Interviewer: An arginine on one helix of our target, a BolA-like protein from Mucoromycota, meets both acidic and hydrophobic side chains of a 90-residue minibinder.

The target sequence is: MSLRSLMPMARMAARTSTTAPRTASMIQLRFNSTVVSSTPPASLNEGEKHLYSKLFEKFQPTKLVVEDISGGCGSMYQVEVVSSAFKDLNMVKQHRLVNETLKEEIKGMHGIRLTTKASA

The starting binder is: MRELSIEELERIFLKRFGKKAGFFPSYILVEMLDIVEEYGVDPRKAEELLRRVVKRLEKYREKYPEEYEEFLESAEEFFRYLEELERRRQ

Predicted complex (target, then binder):
């Protein structure tokens, strides 16, 4: 029995029966046109730059996004990492690698939202 | 080597989780994976542990609604992984 049985039918009954077919071409465009720099974007705050640098060094990602979502307090982050280091790992094992890399920093957080994906 | 009951596994999880002030969707599932591997939990029992954890953490839904929804999505993906492992063991 899957966890889907825990979601009430009233949540999104009719609209969720099919996924929209258009999102794939936007995803391809982002991967083809974006080069991740070893230098964090200048717009990032100090906490964001710190996480960015550690994740870049560890995973050498093809996509890396780090955002403080706690208004600059450093207590909550959203992170996206696309890397070949995640090949043949399920999502939880990919997240474990990130948590191990950021183990000291996570101690000071209330939460982290991770999105990980294997690259070719 | 003594096989742990589902109740003992749940208590181990809660002990490790209960020190956090916030709600950490990715850390929760990583902690579950660590327990499953450390104690050699078979996929069917790991599925049951996941169900118990999802139910136990439902109390965070009001306080952390977006984080709880993210946790549910991640848990469903992990659940599919466990179902796949059980199918391969047949």
């Amino acid at each position: 029995m899957s966890l889907r049985s825990l979601m009430p039918m009233a949540r999104m009954a009719a609209r969720t029966s099919t996924t929209a077919p258009r999102t794939a071409s936007m995803i391809q465009l982002r991967f083809n046109s974006t080069v991740v720099s070893s230098t964090p974007p200048a717009s990032l705050n100090e906490g964001e730059k710190h996480l960015y640098s550690k994740l870049f060094e560890k995973f050498q990602p093809t996509k890396l996004v780090v955002e403080d979502i706690s208004g600059g307090c450093g207590s909550m982050y959203q992170v996206e990492v696309v890397s070949s280091a995640f090949k043949d790992l399920n999502m939880v094992k990919q997240h474990r690698l990130v948590n191990e890399t950021l183990k000291e920093e996570i101690k000071g957080m209330h939460g982290i939202r991770l999105t990980t994906k294997a690259s070719a | 080597m003594r096989e742990l009951s589902i109740e003992e596994l749940e208590r181990i999880f809660l002990k490790r989780f209960g020190k956090k002030a916030g709600f950490f969707p990715s850390y929760i599932l990583v902690e579950m994976l660590d327990i499953v591997e450390e104690y050699g939990v078979d996929p069917r029992k790991a599925e049951e542990l996941l169900r118990r954890v999802v139910k136990r953490l439902e109390k965070y839904r009001e306080k952390y609604p977006e984080e709880y929804e993210e946790f549910l999505e991640s848990a469903e993906e992990f659940f599919r992984y466990l179902e796949e492992l059980e199918r391969r063991r047949q």

What surrounds that arginine?

Designer: It is R96, which shares a target helix with M91, V92, K93 and H95. The binder's second and fourth helices lie against this surface, while a binder loop reaches target H110 and the strand beginning at G111. All structures and outcomes here are computed, not measured, with changes in binding reflecting how a prediction rates each variant's interface.

Interviewer: The first trial is A21P, at a binder loop alanine that grazes target H110. What happens?

Designer: It outperforms the start in silico and becomes the running best. Proline makes no lasting target contact, so contacts don't explain the gain; it may stiffen the loop in a useful shape.

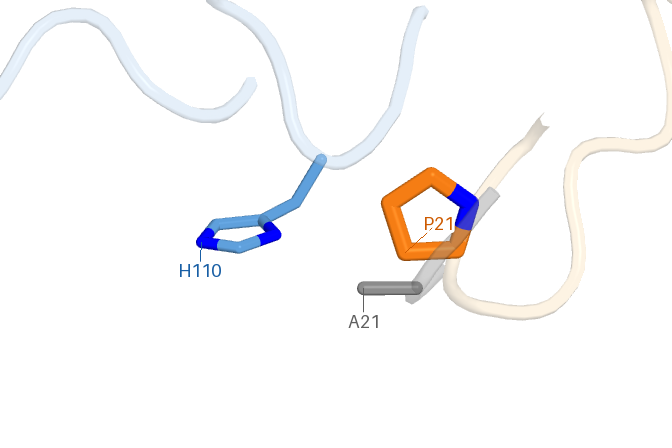
A21P near target H110, with the old side chain gray, the new one orange and target residues blue. Here and below, any dashes link polar atoms that lie close in one sampled model; the text follows the consensus of the predictions, so the two can differ.

Interviewer: In the same loop, F24 rests against target M109, H110 and G111. What about F24M?

Designer: The modelled interaction gets weaker. Methionine keeps only G111, and binder E77 loses target M91. The flexible chain probably gives up the ring's packing without offering anything in exchange.

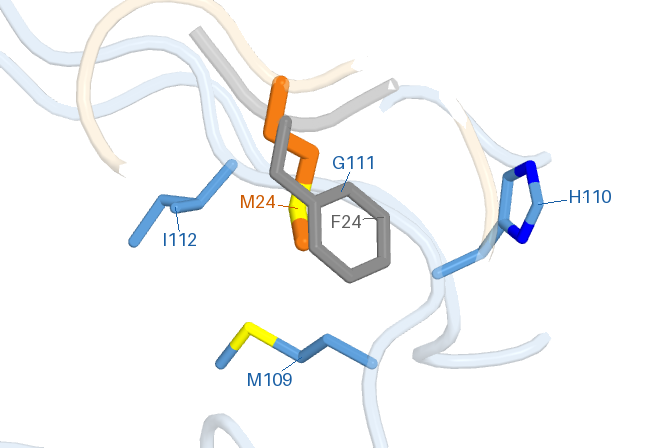
F24M beside target M109, H110, G111 and I112.

Interviewer: E37I replaces a second-helix glutamate that forms a salt bridge with target R96. How does it fare?

Designer: It is expected to be a far weaker binder, and the prediction cannot place it reliably. Isoleucine has no charge to pair with arginine, which likely accounts for the drop.

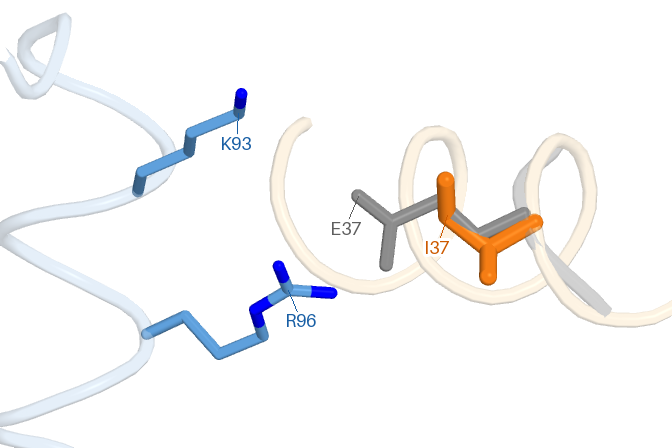
E37I overlaid on the earlier pose, with target K93 and R96.

Interviewer: G22P/Y27F changes a loop glycine with no stable target contact and a second-helix tyrosine lying against target I106. The result?

Designer: The pair underperforms by a wide margin in silico, leaving no trustworthy pose. Proline could distort the loop, or the tyrosine's polar character could matter; this trial can't separate them.

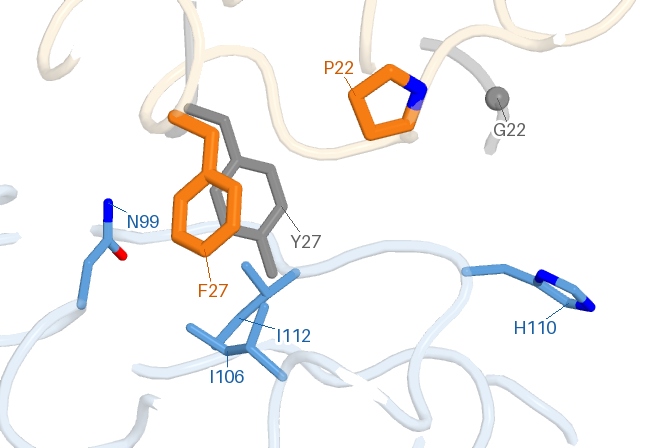
G22P/Y27F with target N99, I106, H110 and I112.

Interviewer: Y27T/E67L changes that tyrosine again, plus a fourth-helix glutamate that skims target R113. What follows?

Designer: The modelled interaction is essentially unchanged, so neither is kept. Threonine just brushes target N99, leucine nestles against target M76 and R113, and binder F23 gains a backbone hydrogen bond with target H110. These gains may offset the lost I106 packing.

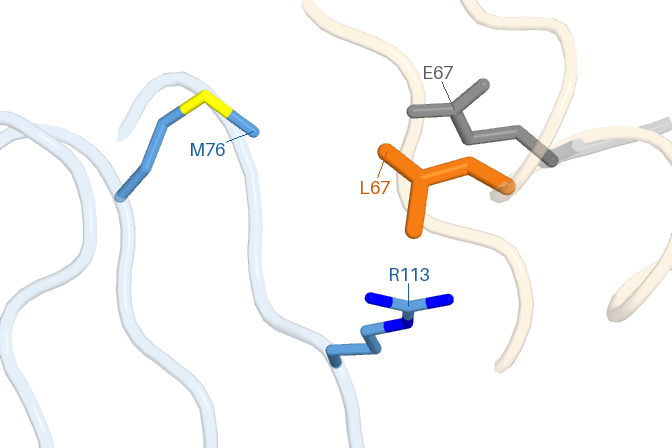
E67L with target M76 and R113.

Interviewer: And L33E? That second-helix leucine sits against target V92, K93 and R96.

Designer: The modelled interaction gets much weaker, with no dependable placement. Despite the positive charges nearby, this spot probably needs a hydrophobic side chain to cover the valine and the carbon stems of lysine and arginine.

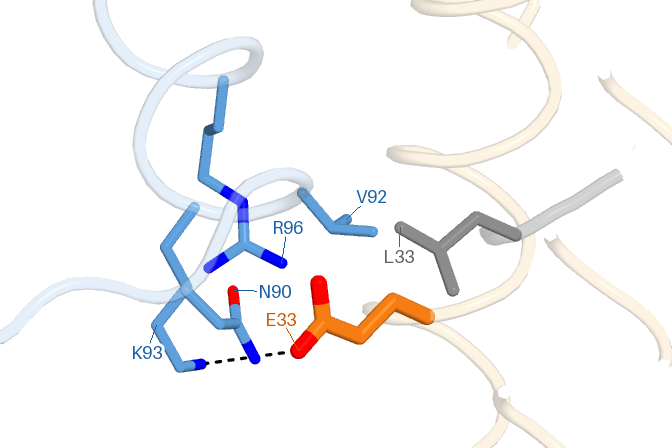
L33E among target N90, V92, K93 and R96.

Interviewer: What does E67G do, given that glutamate's light contact with target R113?

Designer: It underperforms in silico. Glycine holds no contact and the binder shifts: its P21, F24 and Y27 gain target H110, M76 and G111 respectively, while F24 leaves H110 and E77 leaves M91. Glycine may loosen the fourth helix.

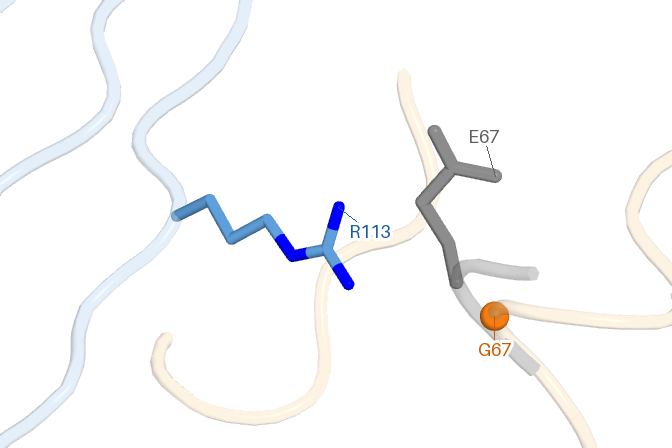
E67G beside target R113.

Interviewer: F24D returns to the loop phenylalanine on target M109, H110 and G111. How does it compare?

Designer: This variant is expected to be a stronger binder, and F24D joins A21P in the running best. Aspartate keeps G111 and hydrogen bonds to the backbone of target I112. The pose moves, bringing binder K20 against target I106 and into hydrogen bonds with the M109 and H110 backbone. Unlike methionine, a short hydrogen-bond acceptor seems to more than repay the lost packing.

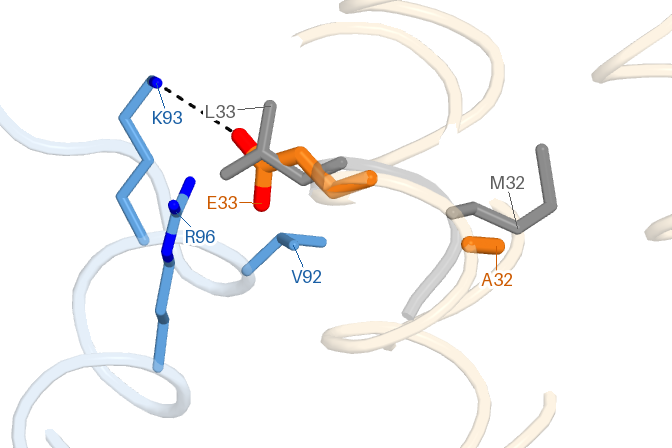
F24D is shown separately below.

Designer: Two things need correcting: the figure just above belongs to the trial that precedes F24D, so here is the conversation in its proper order from that point, with A21P alone as the running best. That figure shows M32A/L33E with target V92, K93 and R96.

Interviewer: M32A/L33E changes a second-helix methionine without a lasting target contact, plus the leucine on target V92, K93 and R96. What happens?

Designer: A far weaker binder is expected, with no reliable pose. L33E alone does likewise, so M32A's effect is unknown. F24D follows, giving the running best of A21P/F24D.

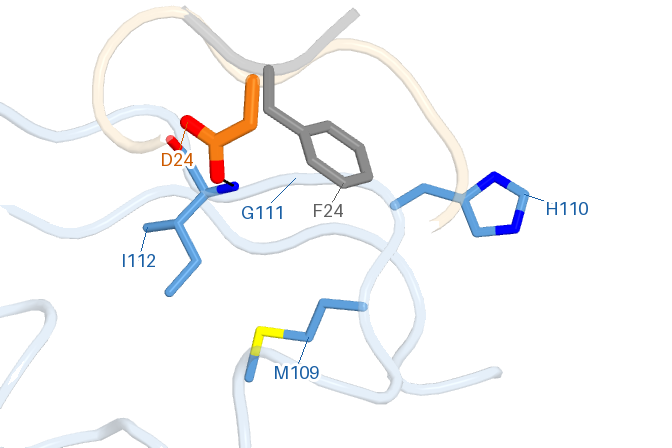
F24D with target M109, H110, G111 and I112.

Interviewer: On the fourth helix, Y81 leans on target N90 and hydrogen bonds to K93. What about Y81Q?

Designer: It underperforms heavily in silico, and its placement becomes uncertain. Glutamine can hydrogen bond, but probably lacks the ring's reach and broad packing surface.

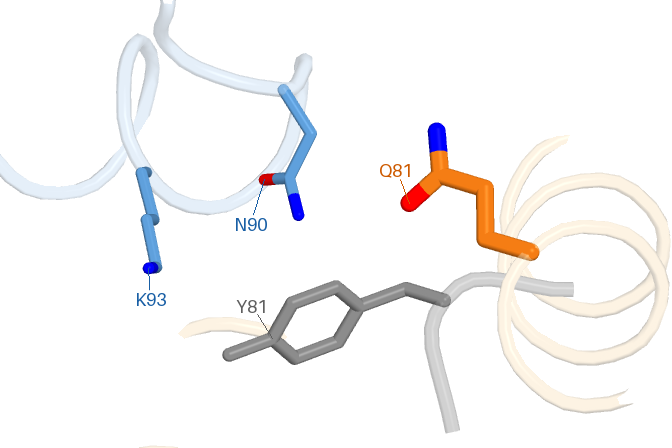
Y81Q overlaid on the earlier pose, with target N90 and K93.

Interviewer: E62K/Y81E changes that same tyrosine and a third-helix glutamate with no regular target partner. The outcome?

Designer: The modelled interaction gets far weaker, without a credible pose. Glutamate could in principle pair with target K93, but losing the ring again looks costly, though E62K may contribute.

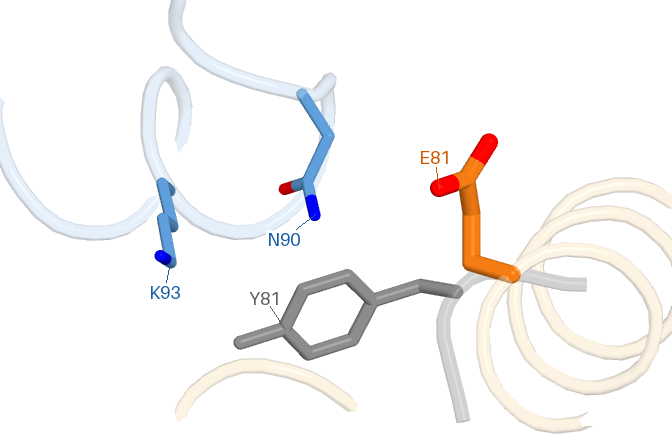
Y81E overlaid on the earlier pose, with target N90 and K93.

Interviewer: E73R/S74L sits on the fourth helix, where E73 has no persistent contact and S74 grazes target M91. How does it do?

Designer: It outperforms the running best in silico, and both substitutions are carried forward. Arginine only brushes M91, while leucine presses against target M91 and H95. Added hydrophobic packing is a plausible reason, although neither substitution is tested alone.

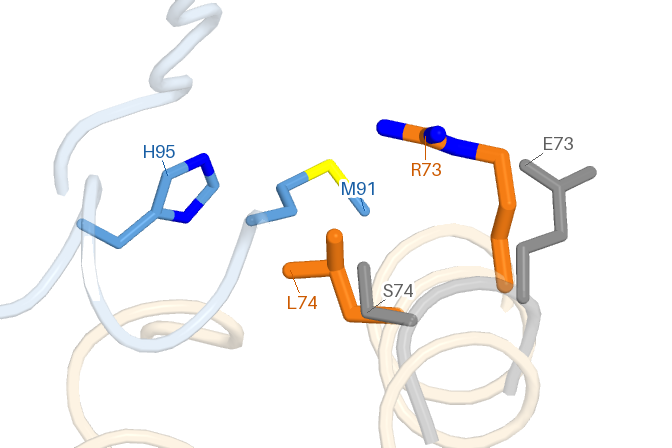
E73R/S74L beside target M91 and H95.

Interviewer: What about F23Y/E67D? Loop residue F23 shares a backbone hydrogen bond with target H110, and E67 lightly touches target M76 and R113.

Designer: That is expected to be a much weaker binder. Aspartate forms a salt bridge with R113, but the pose shifts, tyrosine only skims H110, and binder K20 and P21 lose their packing against target I106 and H110. The disturbed loop probably outweighs the new bridge, and either substitution could be responsible.

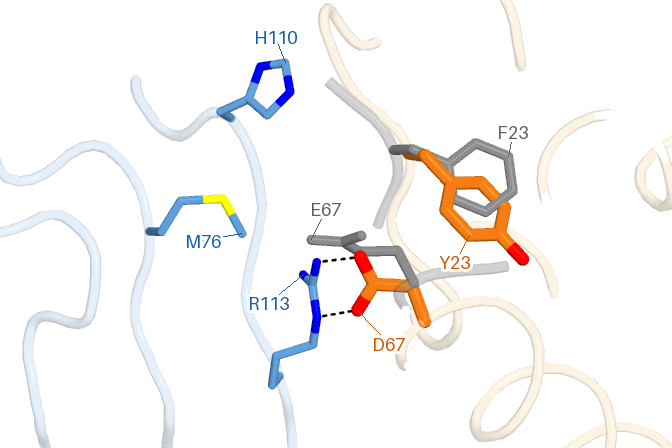
F23Y/E67D with target M76, H110 and R113.

Interviewer: E70Y replaces a fourth-helix glutamate that has no consistent target contact in the running best. Any effect?

Designer: The modelled interaction gets weaker. Yet tyrosine lies against target R113 and hydrogen bonds to the L114 backbone, so the contacts don't explain the loss.

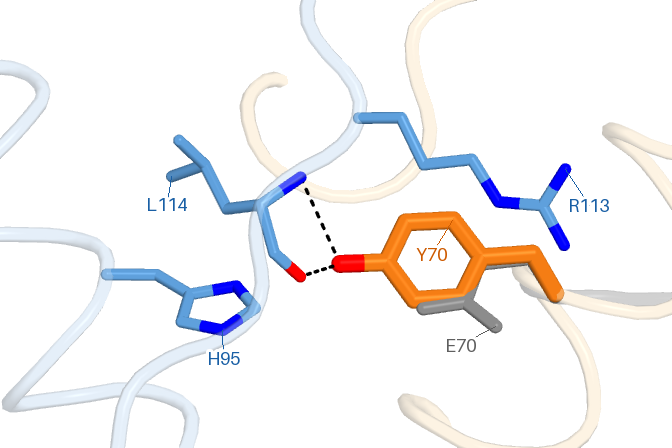
E70Y with target H95, R113 and L114, the old binder overlaid on the new pose.

Interviewer: K20Y/E37W changes the loop lysine holding target I106, M109 and H110, and the glutamate paired with target R96. What then?

Designer: In silico it underperforms severely, with no settled pose. As with E37I, the charge facing R96 disappears, though losing the lysine's contacts may also matter.

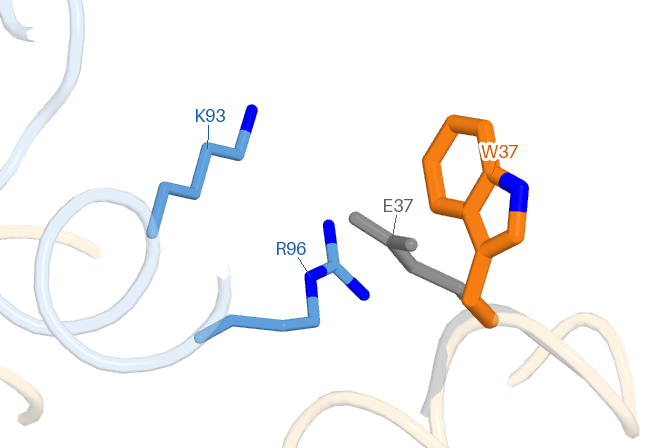
E37W overlaid on the earlier pose, with target K93 and R96.

Interviewer: Y27R/M32I changes the second-helix tyrosine on target I106 and the methionine without a stable partner. How does that compare?

Designer: Predicted binding stays about level, and the running best stands. Arginine grazes target N99, and isoleucine finds no partner. Binder K20 trades its I106 packing and H110 bond for a hydrogen bond to the I106 backbone, while F23 loses its H110 bond. The contacts don't clearly explain why so little changes.

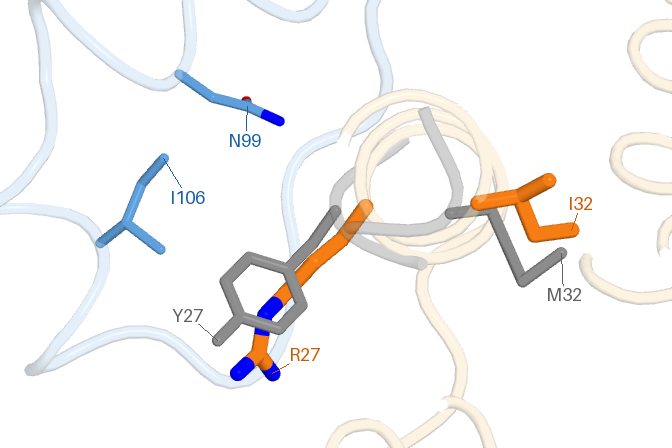
Y27R/M32I with target N99 and I106.

Interviewer: Which design comes out best overall?

Designer: The one carrying A21P/F24D/E73R/S74L. It is expected to be a far stronger binder than the start, and its interface is confidently predicted.

Its sequence is: MRELSIEELERIFLKRFGKKPGFDPSYILVEMLDIVEEYGVDPRKAEELLRRVVKRLEKYREKYPEEYEEFLRLAEEFFRYLEELERRRQ

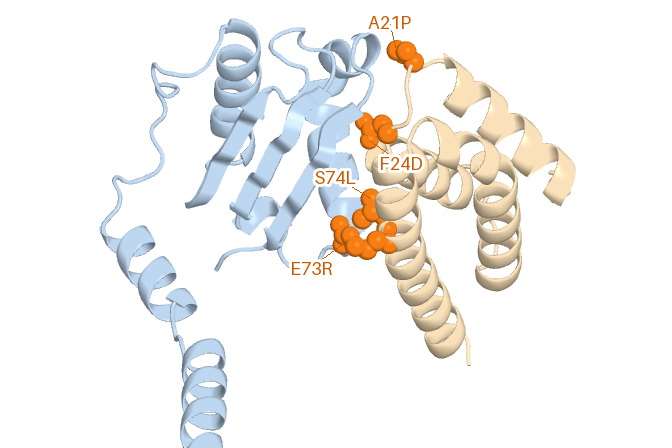
The final complex, with the target pale blue, the binder pale orange and side chains that differ from the start as orange spheres.

Interviewer: So what does this target want from a binder?

Designer: Along the target helix, the predictions favor hydrophobic L33 against V92, acidic E37 facing R96, and aromatic Y81 at N90 and K93. They also favor L74 against target M91 and H95, at least alongside R73. In the binder loop, they favor proline at 21 and a short acceptor, aspartate, at 24, with K20 and F23 hydrogen bonding to the target backbone.

Binder positions 27 and 32 appear more tolerant. The predictions argue against glutamate at 33, hydrophobic replacements at 37, losing the ring at 81 and glycine at 67, and extra contacts with target R113 bring no net predicted gain in these variants.